The target was a stress-response A/B barrel domain-containing protein from Alcaligenaceae.

Target sequence: MFRHIVMLSFHHPLPPGDHDEIVRMCQTIQNELAGVLELRFVTNSSDRAHSYTHAFVADFVDAAAHDEYQQAPAHLPLKQKISTLARQLIVLDYEA

Starting nanobody, numbered sequentially: EVQLVESGGGLVQAGGSLRLSCVASGITISNSDLAWYRQPPGNERDWVATIFDTYTFYADSVKGRFTVSRDNAKNTLYLQMNSLEPEDTATYYCWDLDNGIWGQGTLVTVSS

The predicted pose of the binder on its target:
Amino acid sequence: MFRHIVMLSFHHPLPPGDHDEIVRMCQTIQNELAGVLELRFVTNSSDRAHSYTHAFVADFVDAAAHDEYQQAPAHLPLKQKISTLARQLIVLDYEA
Amino acid sequence: EVQLVESGGGLVQAGGSLRLSCVASGITISNSDLAWYRQPPGNERDWVATIFDTYTFYADSVKGRFTVSRDNAKNTLYLQMNSLEPEDTATYYCWDLDNGIWGQGTLVTVSS
């Protein structure tokens, strides 16, 4: 199993409508790509979050499934949405 | 090390044109998801344009005036800015979505 975590900060507090849309995009990707075991968009509840208010937490069958996800057309709407909102991101990838 | 270096900024009169460049190193730009942002004086960074492979997307405020493109041979992202307005005055940044890396910015000033 390959785990992909993306910590995000946004230019502005994320509107509830944008939050809900991102969650729906995650569900669509998970439904369309068999190699995506789980893809979640979560709020960072830590008081040590600094500016990283949200994260994607994704589990893939393996590293090859993660590579497929990165290039998949099903991923494009999410990437576009994030590209318009995100200020900074940091990525943690590992095999579990 | 991934680096993005913007250039081509300067002073231009309203109605004029300017072409910004973002030269990448440490990544292959043809395989990268990239964006242009701008930060007007005293304001937060605003999204301008995004390029994924052959797909391009634009903020409503720049549609029809700005064009994002890339030259894979030069490993360079471009922003062609036409019909410039004083409201386009900002520091322009390129951003690598995949690596979370920003360039240092290039200042564009549009005078009336």

Every structure and outcome here was computed, with the interface judged by prediction rather than experiment.

## Mutant 1

We began with p.Phe52Tyr in the binder's CDR2, where phenylalanine had rested against Leu76, Lys79 and Gln80 of a target helix. Our model suggested that this enhanced recognition, and it became the working design.

Tyr52 kept the target's Leu76 and Lys79 and hydrogen-bonded to Gln70, including its backbone. The binder shifted, letting its Asp53 and Tyr55 bond to the target's Gln71. The added hydroxyl probably favored this arrangement.

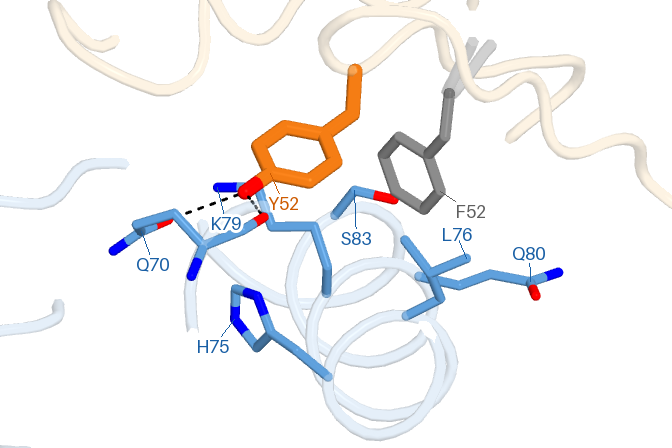
Here is p.Phe52Tyr near the target's Gln70, Leu76 and Lys79, with the old side chain gray, the new one orange and target residues blue. The close-ups each come from a single predicted structure, whose polar contacts are dashed; only those that persist from model to model count as bonds in the text.

## Mutant 2

Next came p.Trp95Phe and p.Asn99Arg in CDR3. The tryptophan had lain against the target's His11 and Arg87, and the asparagine's backbone had bonded to Gln88. The pair left a much weaker predicted binder.

No reliable pose emerged. A smaller ring or a positive charge near the target's Arg87 might have been responsible.

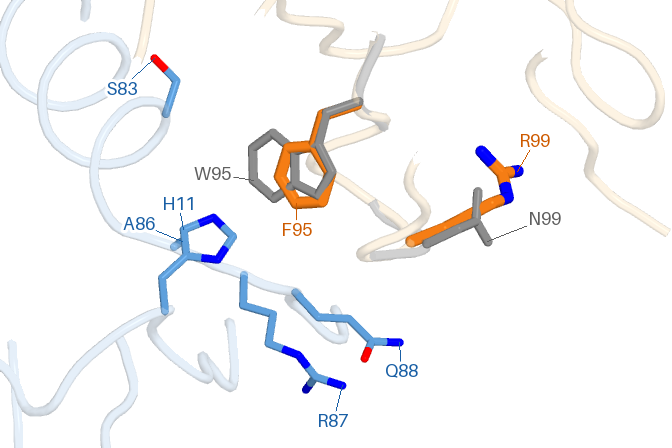
The earlier pose carries p.Trp95Phe and p.Asn99Arg beside the target's His11, Arg87 and Gln88.

## Mutant 3

Here p.Trp95Phe and p.Asn99Arg were joined by p.Tyr55His in CDR2, whose tyrosine had touched the target's Leu76 and bonded to the Gln71 backbone. With all three, recognition was expected to deteriorate sharply.

The placement was uncertain, and the histidine had offered no apparent rescue.

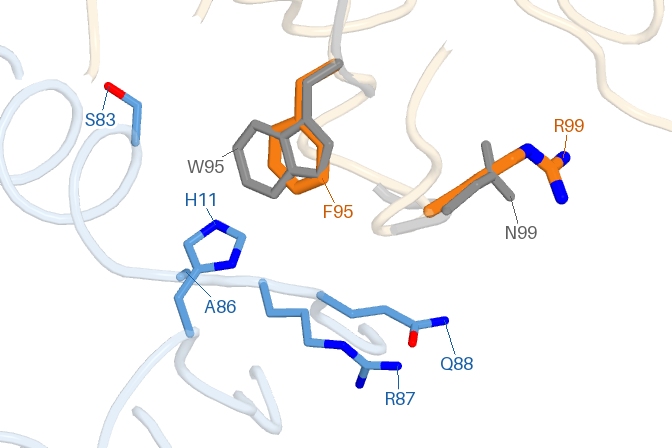
Overlaid on the earlier pose, p.Trp95Phe and p.Asn99Arg face the target's His11, Arg87 and Gln88.

## Mutant 4

Keeping Trp95, this mutant combined p.Tyr55His and p.Asn99Arg, at the contacts with the target's Gln71, Leu76 and Gln88. Upon these mutations, the modelled complex formed far less readily.

No dependable pose appeared, so the tryptophan could not offset this pair.

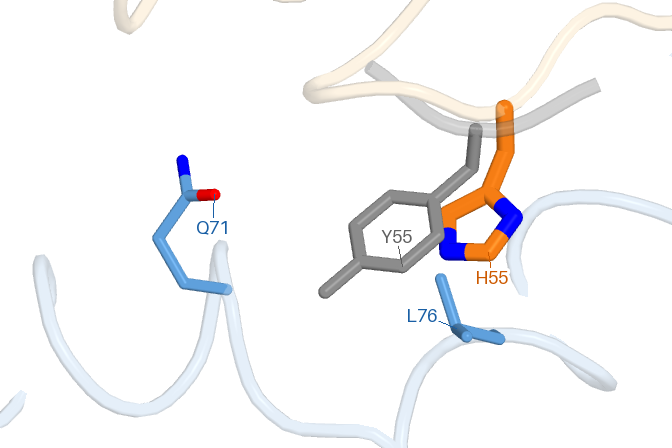
This view shows p.Tyr55His with the target's Gln71 and Leu76.

## Mutant 5

In CDR1, p.Ser32Gly replaced a serine without lasting target contact, alongside p.Tyr55His and p.Trp95Phe, whose original rings had touched the target's Leu76 and Arg87 respectively. For predicted binding, the variant was severely impaired.

The model could not place it securely even with Asn99 intact, suggesting that the ring substitutions mattered.

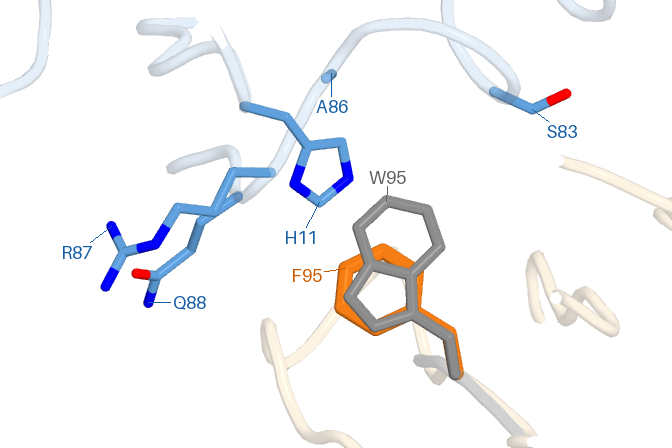
Set on the earlier pose, p.Trp95Phe appears with the target's His11 and Arg87.

## Mutant 6

Then p.Tyr52Ala and p.Tyr55Ser replaced the rings bonded to the target's Gln70 and Gln71, while p.Leu97Pro replaced a CDR3 leucine touching Ala86, Gln88 and Leu89. This mutant was predicted to bind far less tightly than the working design.

It had no convincing pose. Smaller side chains may have uncovered the target's Leu76, and proline may have distorted CDR3.

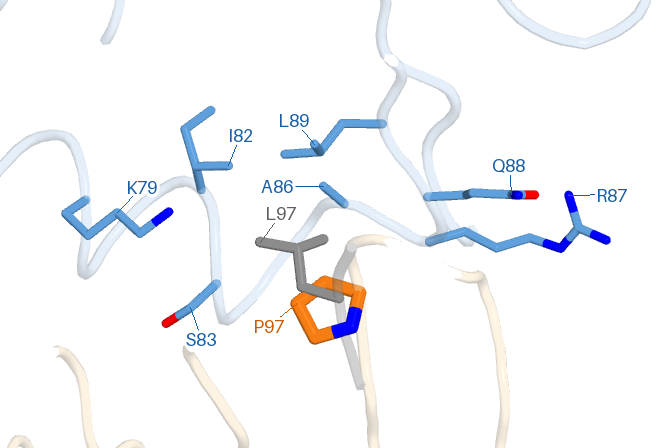
Mapped onto the earlier pose, p.Leu97Pro sits by the target's Ala86, Gln88 and Leu89.

## Mutant 7

The mutations p.Asp53Ala and p.Tyr55Gln altered both partners of the target's Gln71, and p.Gly100Ala changed a CDR3 glycine that had grazed Arg87 and Gln88. Our model suggested that they greatly hindered recognition.

No trustworthy complex resulted. Alanine lacks aspartate's hydrogen-bonding side chain, so the hold on the target's Gln71 may have loosened.

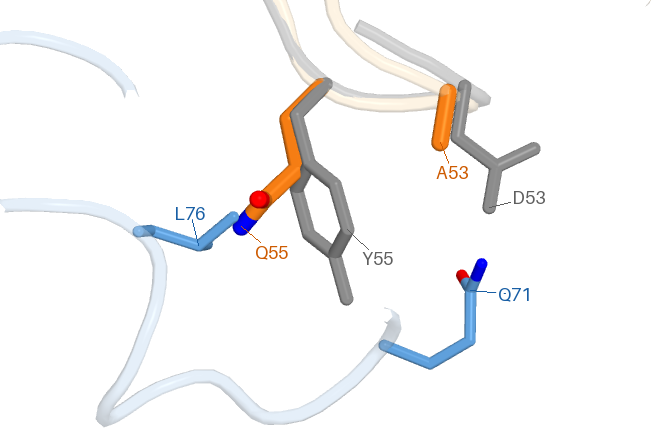
On the earlier pose, p.Tyr55Gln and p.Asp53Ala accompany the target's Gln71 and Leu76.

## Mutant 8

In CDR2, p.Phe57Leu replaced a ring against the target's Leu76 and Gln80, and p.Tyr58Phe altered one that had brushed Gln80. With them, p.Leu97Gln changed the contact with Ala86, Gln88 and Leu89. Together they left a far weaker computed binder.

The pose was unresolved. Polar glutamine may have suited the target's nonpolar Ala86 and Leu89 poorly, though it was never tested alone.

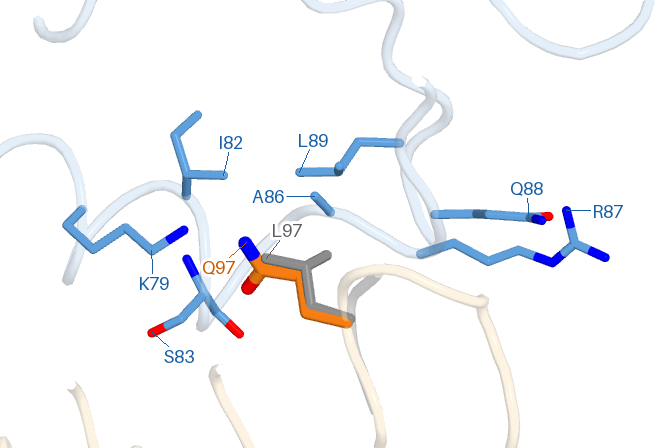
Superimposed on the earlier pose, p.Leu97Gln lies among the target's Ala86, Gln88 and Leu89.

## Mutant 9

This mutant paired only p.Tyr55His and p.Trp95Phe, changing rings that had met the target's Gln71 and Leu76, and His11 and Arg87, respectively. With both made, recognition was expected to fall steeply.

The model again found no firm placement, so the pair was disruptive without Gly32 or Arg99.

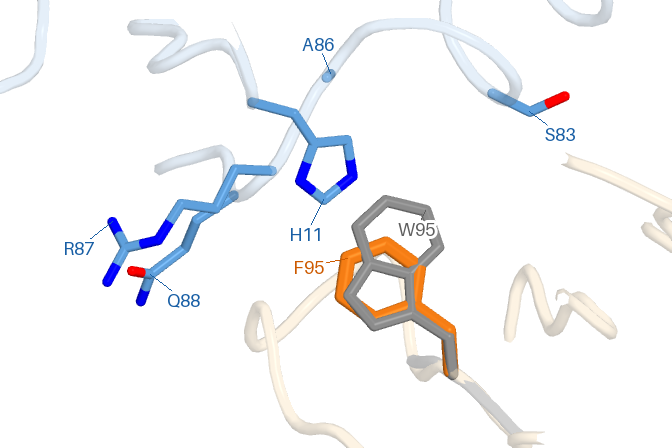
The earlier pose frames p.Trp95Phe against the target's His11 and Arg87.

## Mutant 10

Now p.Tyr55His stood alone, replacing the tyrosine that had touched the target's Leu76 and bonded to Gln71. Upon this mutation, the predicted complex formed much less readily.

No credible pose remained. The arrangement adopted with Tyr52 probably relied on Tyr55 reaching the target's backbone, which the shorter histidine might not manage. This mutation could have accounted for the earlier losses that included it.

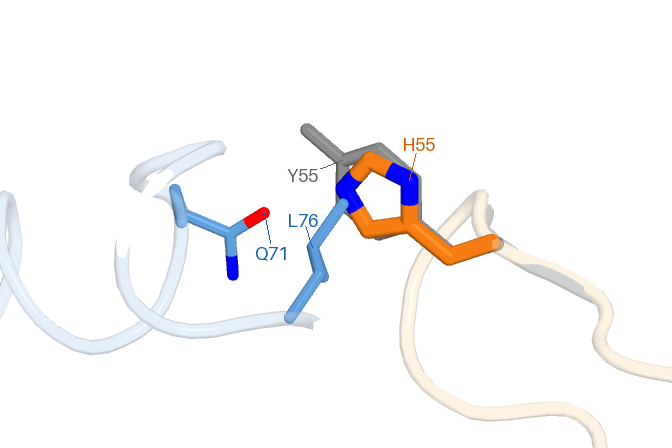
Placed on the earlier pose, p.Tyr55His neighbors the target's Gln71 and Leu76.

## Mutant 11

Here p.Tyr55His came with p.Ser32Gly and p.Tyr52Leu. The serine had made no steady contact, while the tyrosines had covered the target's Leu76 and bonded to Gln70 and Gln71. In predicted binding, this variant was improved, and it became the working design.

Leu52 nestled against the target's Leu76, Lys79 and Gln80, and His55 touched Leu76. The bonds to Gln70 and Gln71 vanished, but the binder's Tyr37, Glu44 and Leu97 regained the target's His11, His12 and Ser83 respectively. Histidine apparently suited a fit that no longer needed Gln71, although the credit belonged to the combination.

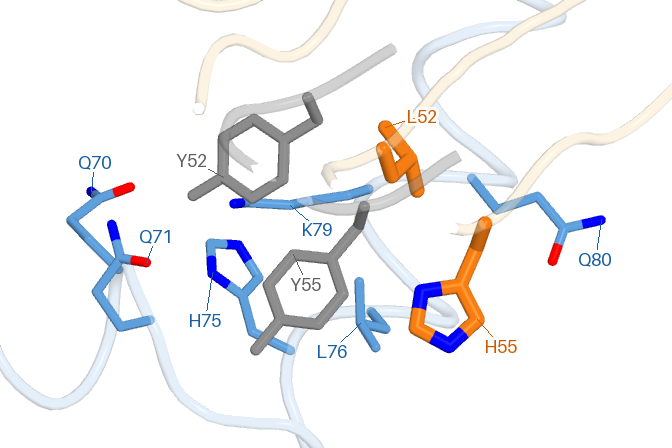
Both p.Tyr52Leu and p.Tyr55His appear with the target's Gln71, Leu76, Lys79 and Gln80.

## Mutant 12

With p.Leu52Phe, the starting residue replaced the leucine lying against the target's Leu76, Lys79 and Gln80. The mutant was predicted to bind much less tightly than the working design.

Phe52 kept those contacts and added the target's Ser83, while the binder's Tyr37 gained a bond to the Ala86 backbone. The contacts did not explain the loss, but leucine was clearly preferred alongside Gly32 and His55.

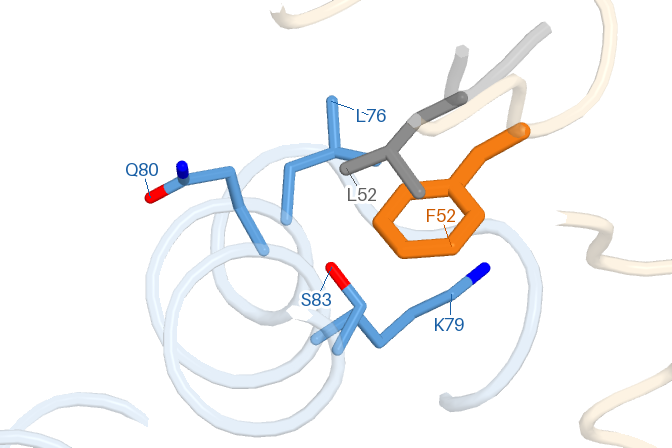
This close-up shows p.Leu52Phe with the target's Leu76, Lys79, Gln80 and Ser83.

## Mutant 13

Next, p.Phe57Tyr changed the ring on the target's Gln80, and p.Gly100Ser changed the glycine skimming Gln88 and Leu89. Our model suggested that the pair enhanced recognition, and both entered the working design.

Tyr57 still rested on the target's Gln80. Ser100 hydrogen-bonded to Gln88 and the Leu89 backbone, and packed against Leu89. A small polar side chain plausibly suited this strand, though neither mutation was isolated.

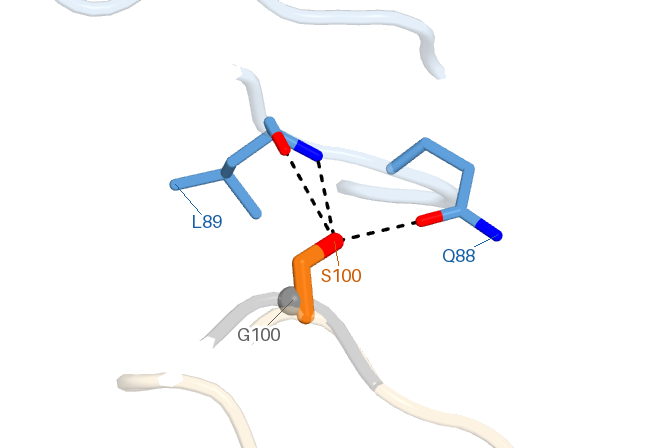
Here p.Gly100Ser is drawn with the target's Gln88 and Leu89.

## Mutant 14

The single mutation p.Trp95Arg replaced the ring lying on the target's Ala86 and Arg87. It left a much weaker predicted binder.

Arg95 bonded to the backbone of both, and the binder's Asp98 gained a salt bridge to the target's Lys79. However, the framework's Tyr37 and Arg45 lost the target's His11, and Tyr37 lost its bond to Thr84. Polar contacts apparently could not replace a broad ring that helped seat the framework.

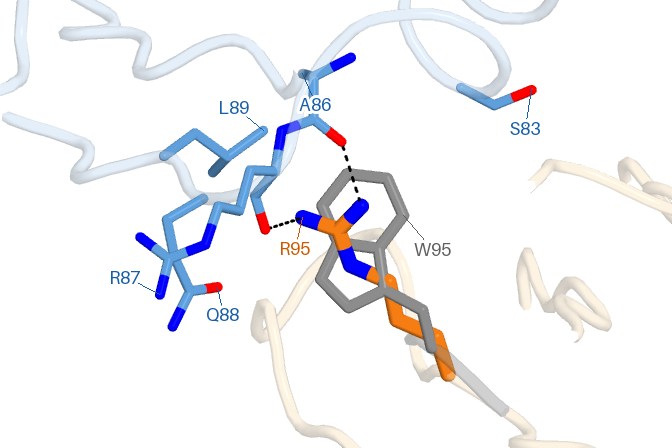
This view places p.Trp95Arg beside the target's Ala86 and Arg87.

## Mutant 15

In CDR2, p.Thr50Leu replaced a threonine bonded to the target's Ser83. It came with p.Trp95Val, at the contact with Ala86 and Arg87, and p.Ser100Trp, at the bonds to Gln88 and Leu89. With these made, recognition was expected to deteriorate greatly.

Leu50 and Trp100 touched their predecessors' partners without hydrogen bonds, and Val95 made no steady contact. The binder shifted, its Tyr37 and Glu44 losing the target's His11 and His12. Lost hydroxyls and the missing ring probably both contributed.

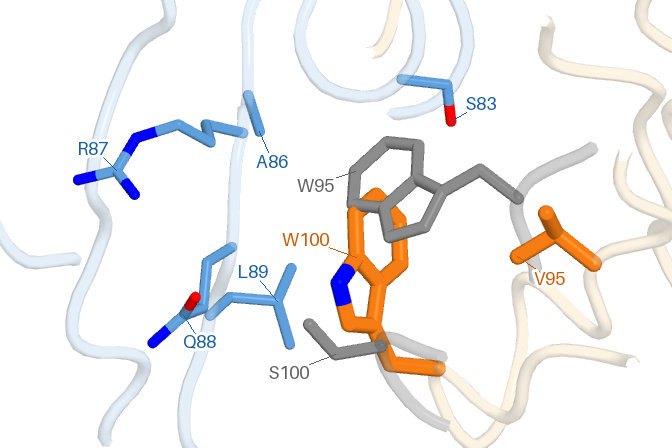
Both p.Ser100Trp and p.Trp95Val are shown near the target's Ala86, Arg87, Gln88 and Leu89.

## Mutant 16

In CDR1, p.Asp33Phe replaced the salt-bridge partner of the target's Lys79. Alongside it, p.Leu52Arg changed the contact with Leu76, Lys79 and Gln80, and p.Trp95Phe that with Ala86 and Arg87. Upon these mutations, the modelled complex formed far less readily.

No reliable pose was found. Removing a negative charge and adding a positive one beside the target's Lys79 was plausibly unfavorable.

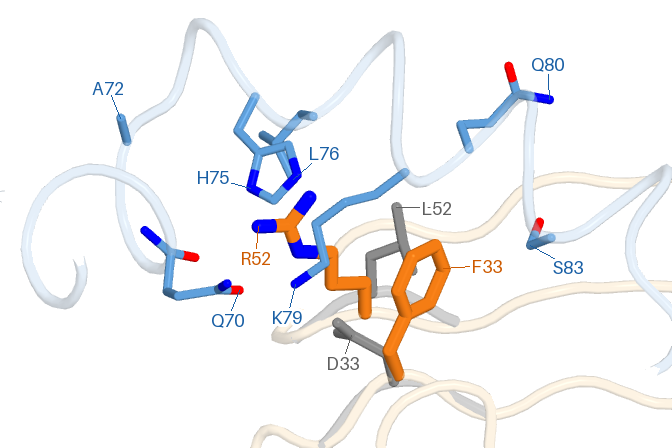
Laid on the earlier pose, p.Leu52Arg and p.Asp33Phe face the target's Leu76, Lys79 and Gln80.

## Mutant 17

With p.Trp95Asp, a short acid replaced the ring against the target's Ala86 and Arg87. For predicted binding, the variant was severely impaired.

Asp95 made no lasting contact, despite the target's nearby Arg87. The binder's Tyr37 lost the target's His11 and Thr84, and Ser100 lost its bond to Gln88. As with arginine, a new salt bridge from Asp98 to the target's Lys79 did not compensate, suggesting that position 95 needed broad packing more than charge.

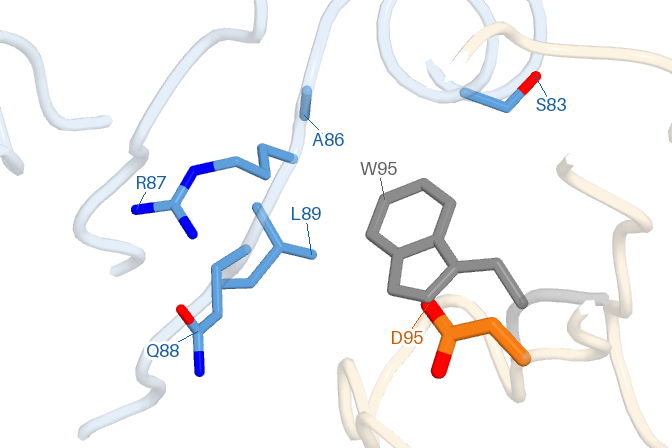
Here p.Trp95Asp appears with the target's Ala86, Arg87 and Gln88.

## What the target favored

The best design was mutant 13, carrying p.Ser32Gly, p.Phe52Leu, p.Tyr55His, p.Phe57Tyr and p.Gly100Ser relative to the start. It had a confidently modelled interface and far better predicted binding than the starting nanobody.

Final sequence: EVQLVESGGGLVQAGGSLRLSCVASGITISNGDLAWYRQPPGNERDWVATILDTHTYYADSVKGRFTVSRDNAKNTLYLQMNSLEPEDTATYYCWDLDNSIWGQGTLVTVSS

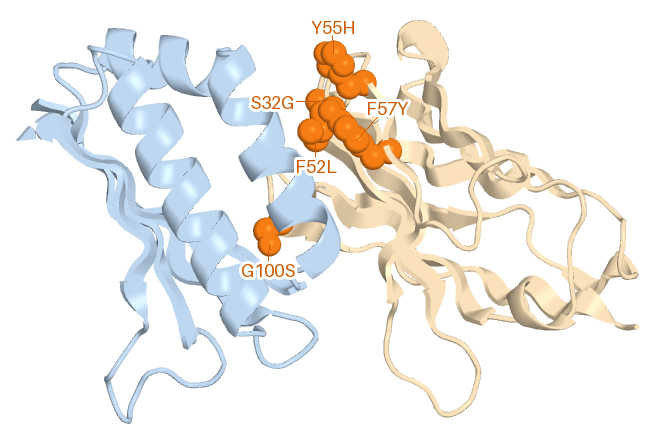
The whole final complex has the target pale blue, the binder pale orange and the side chains changed from the start as orange spheres.

Along the target's helix, the predictions favored binder Leu52 and His55 over Leu76, acidic Asp33 opposite Lys79, aromatic Tyr57 on Gln80, and Thr50's hydroxyl and Leu97's nonpolar side chain at Ser83. Toward the target's strand, they favored broad Trp95 on Ala86 and Arg87, and small, polar Ser100 at Gln88 and Leu89. The binder's framework residues Tyr37, Glu44, Arg45, Trp47 and Trp102, never varied, held the target's His11, His12, Thr84 and Arg87.

The clearest things to avoid were charged replacements for binder Trp95, histidine at 55 beside Tyr52, and phenylalanine at 52 alongside Gly32 and His55. Combinations that removed hydrogen bonds or put positive charge near the target's Lys79 also fared poorly. Above all, the predictions favored choosing binder positions 52 and 55 together.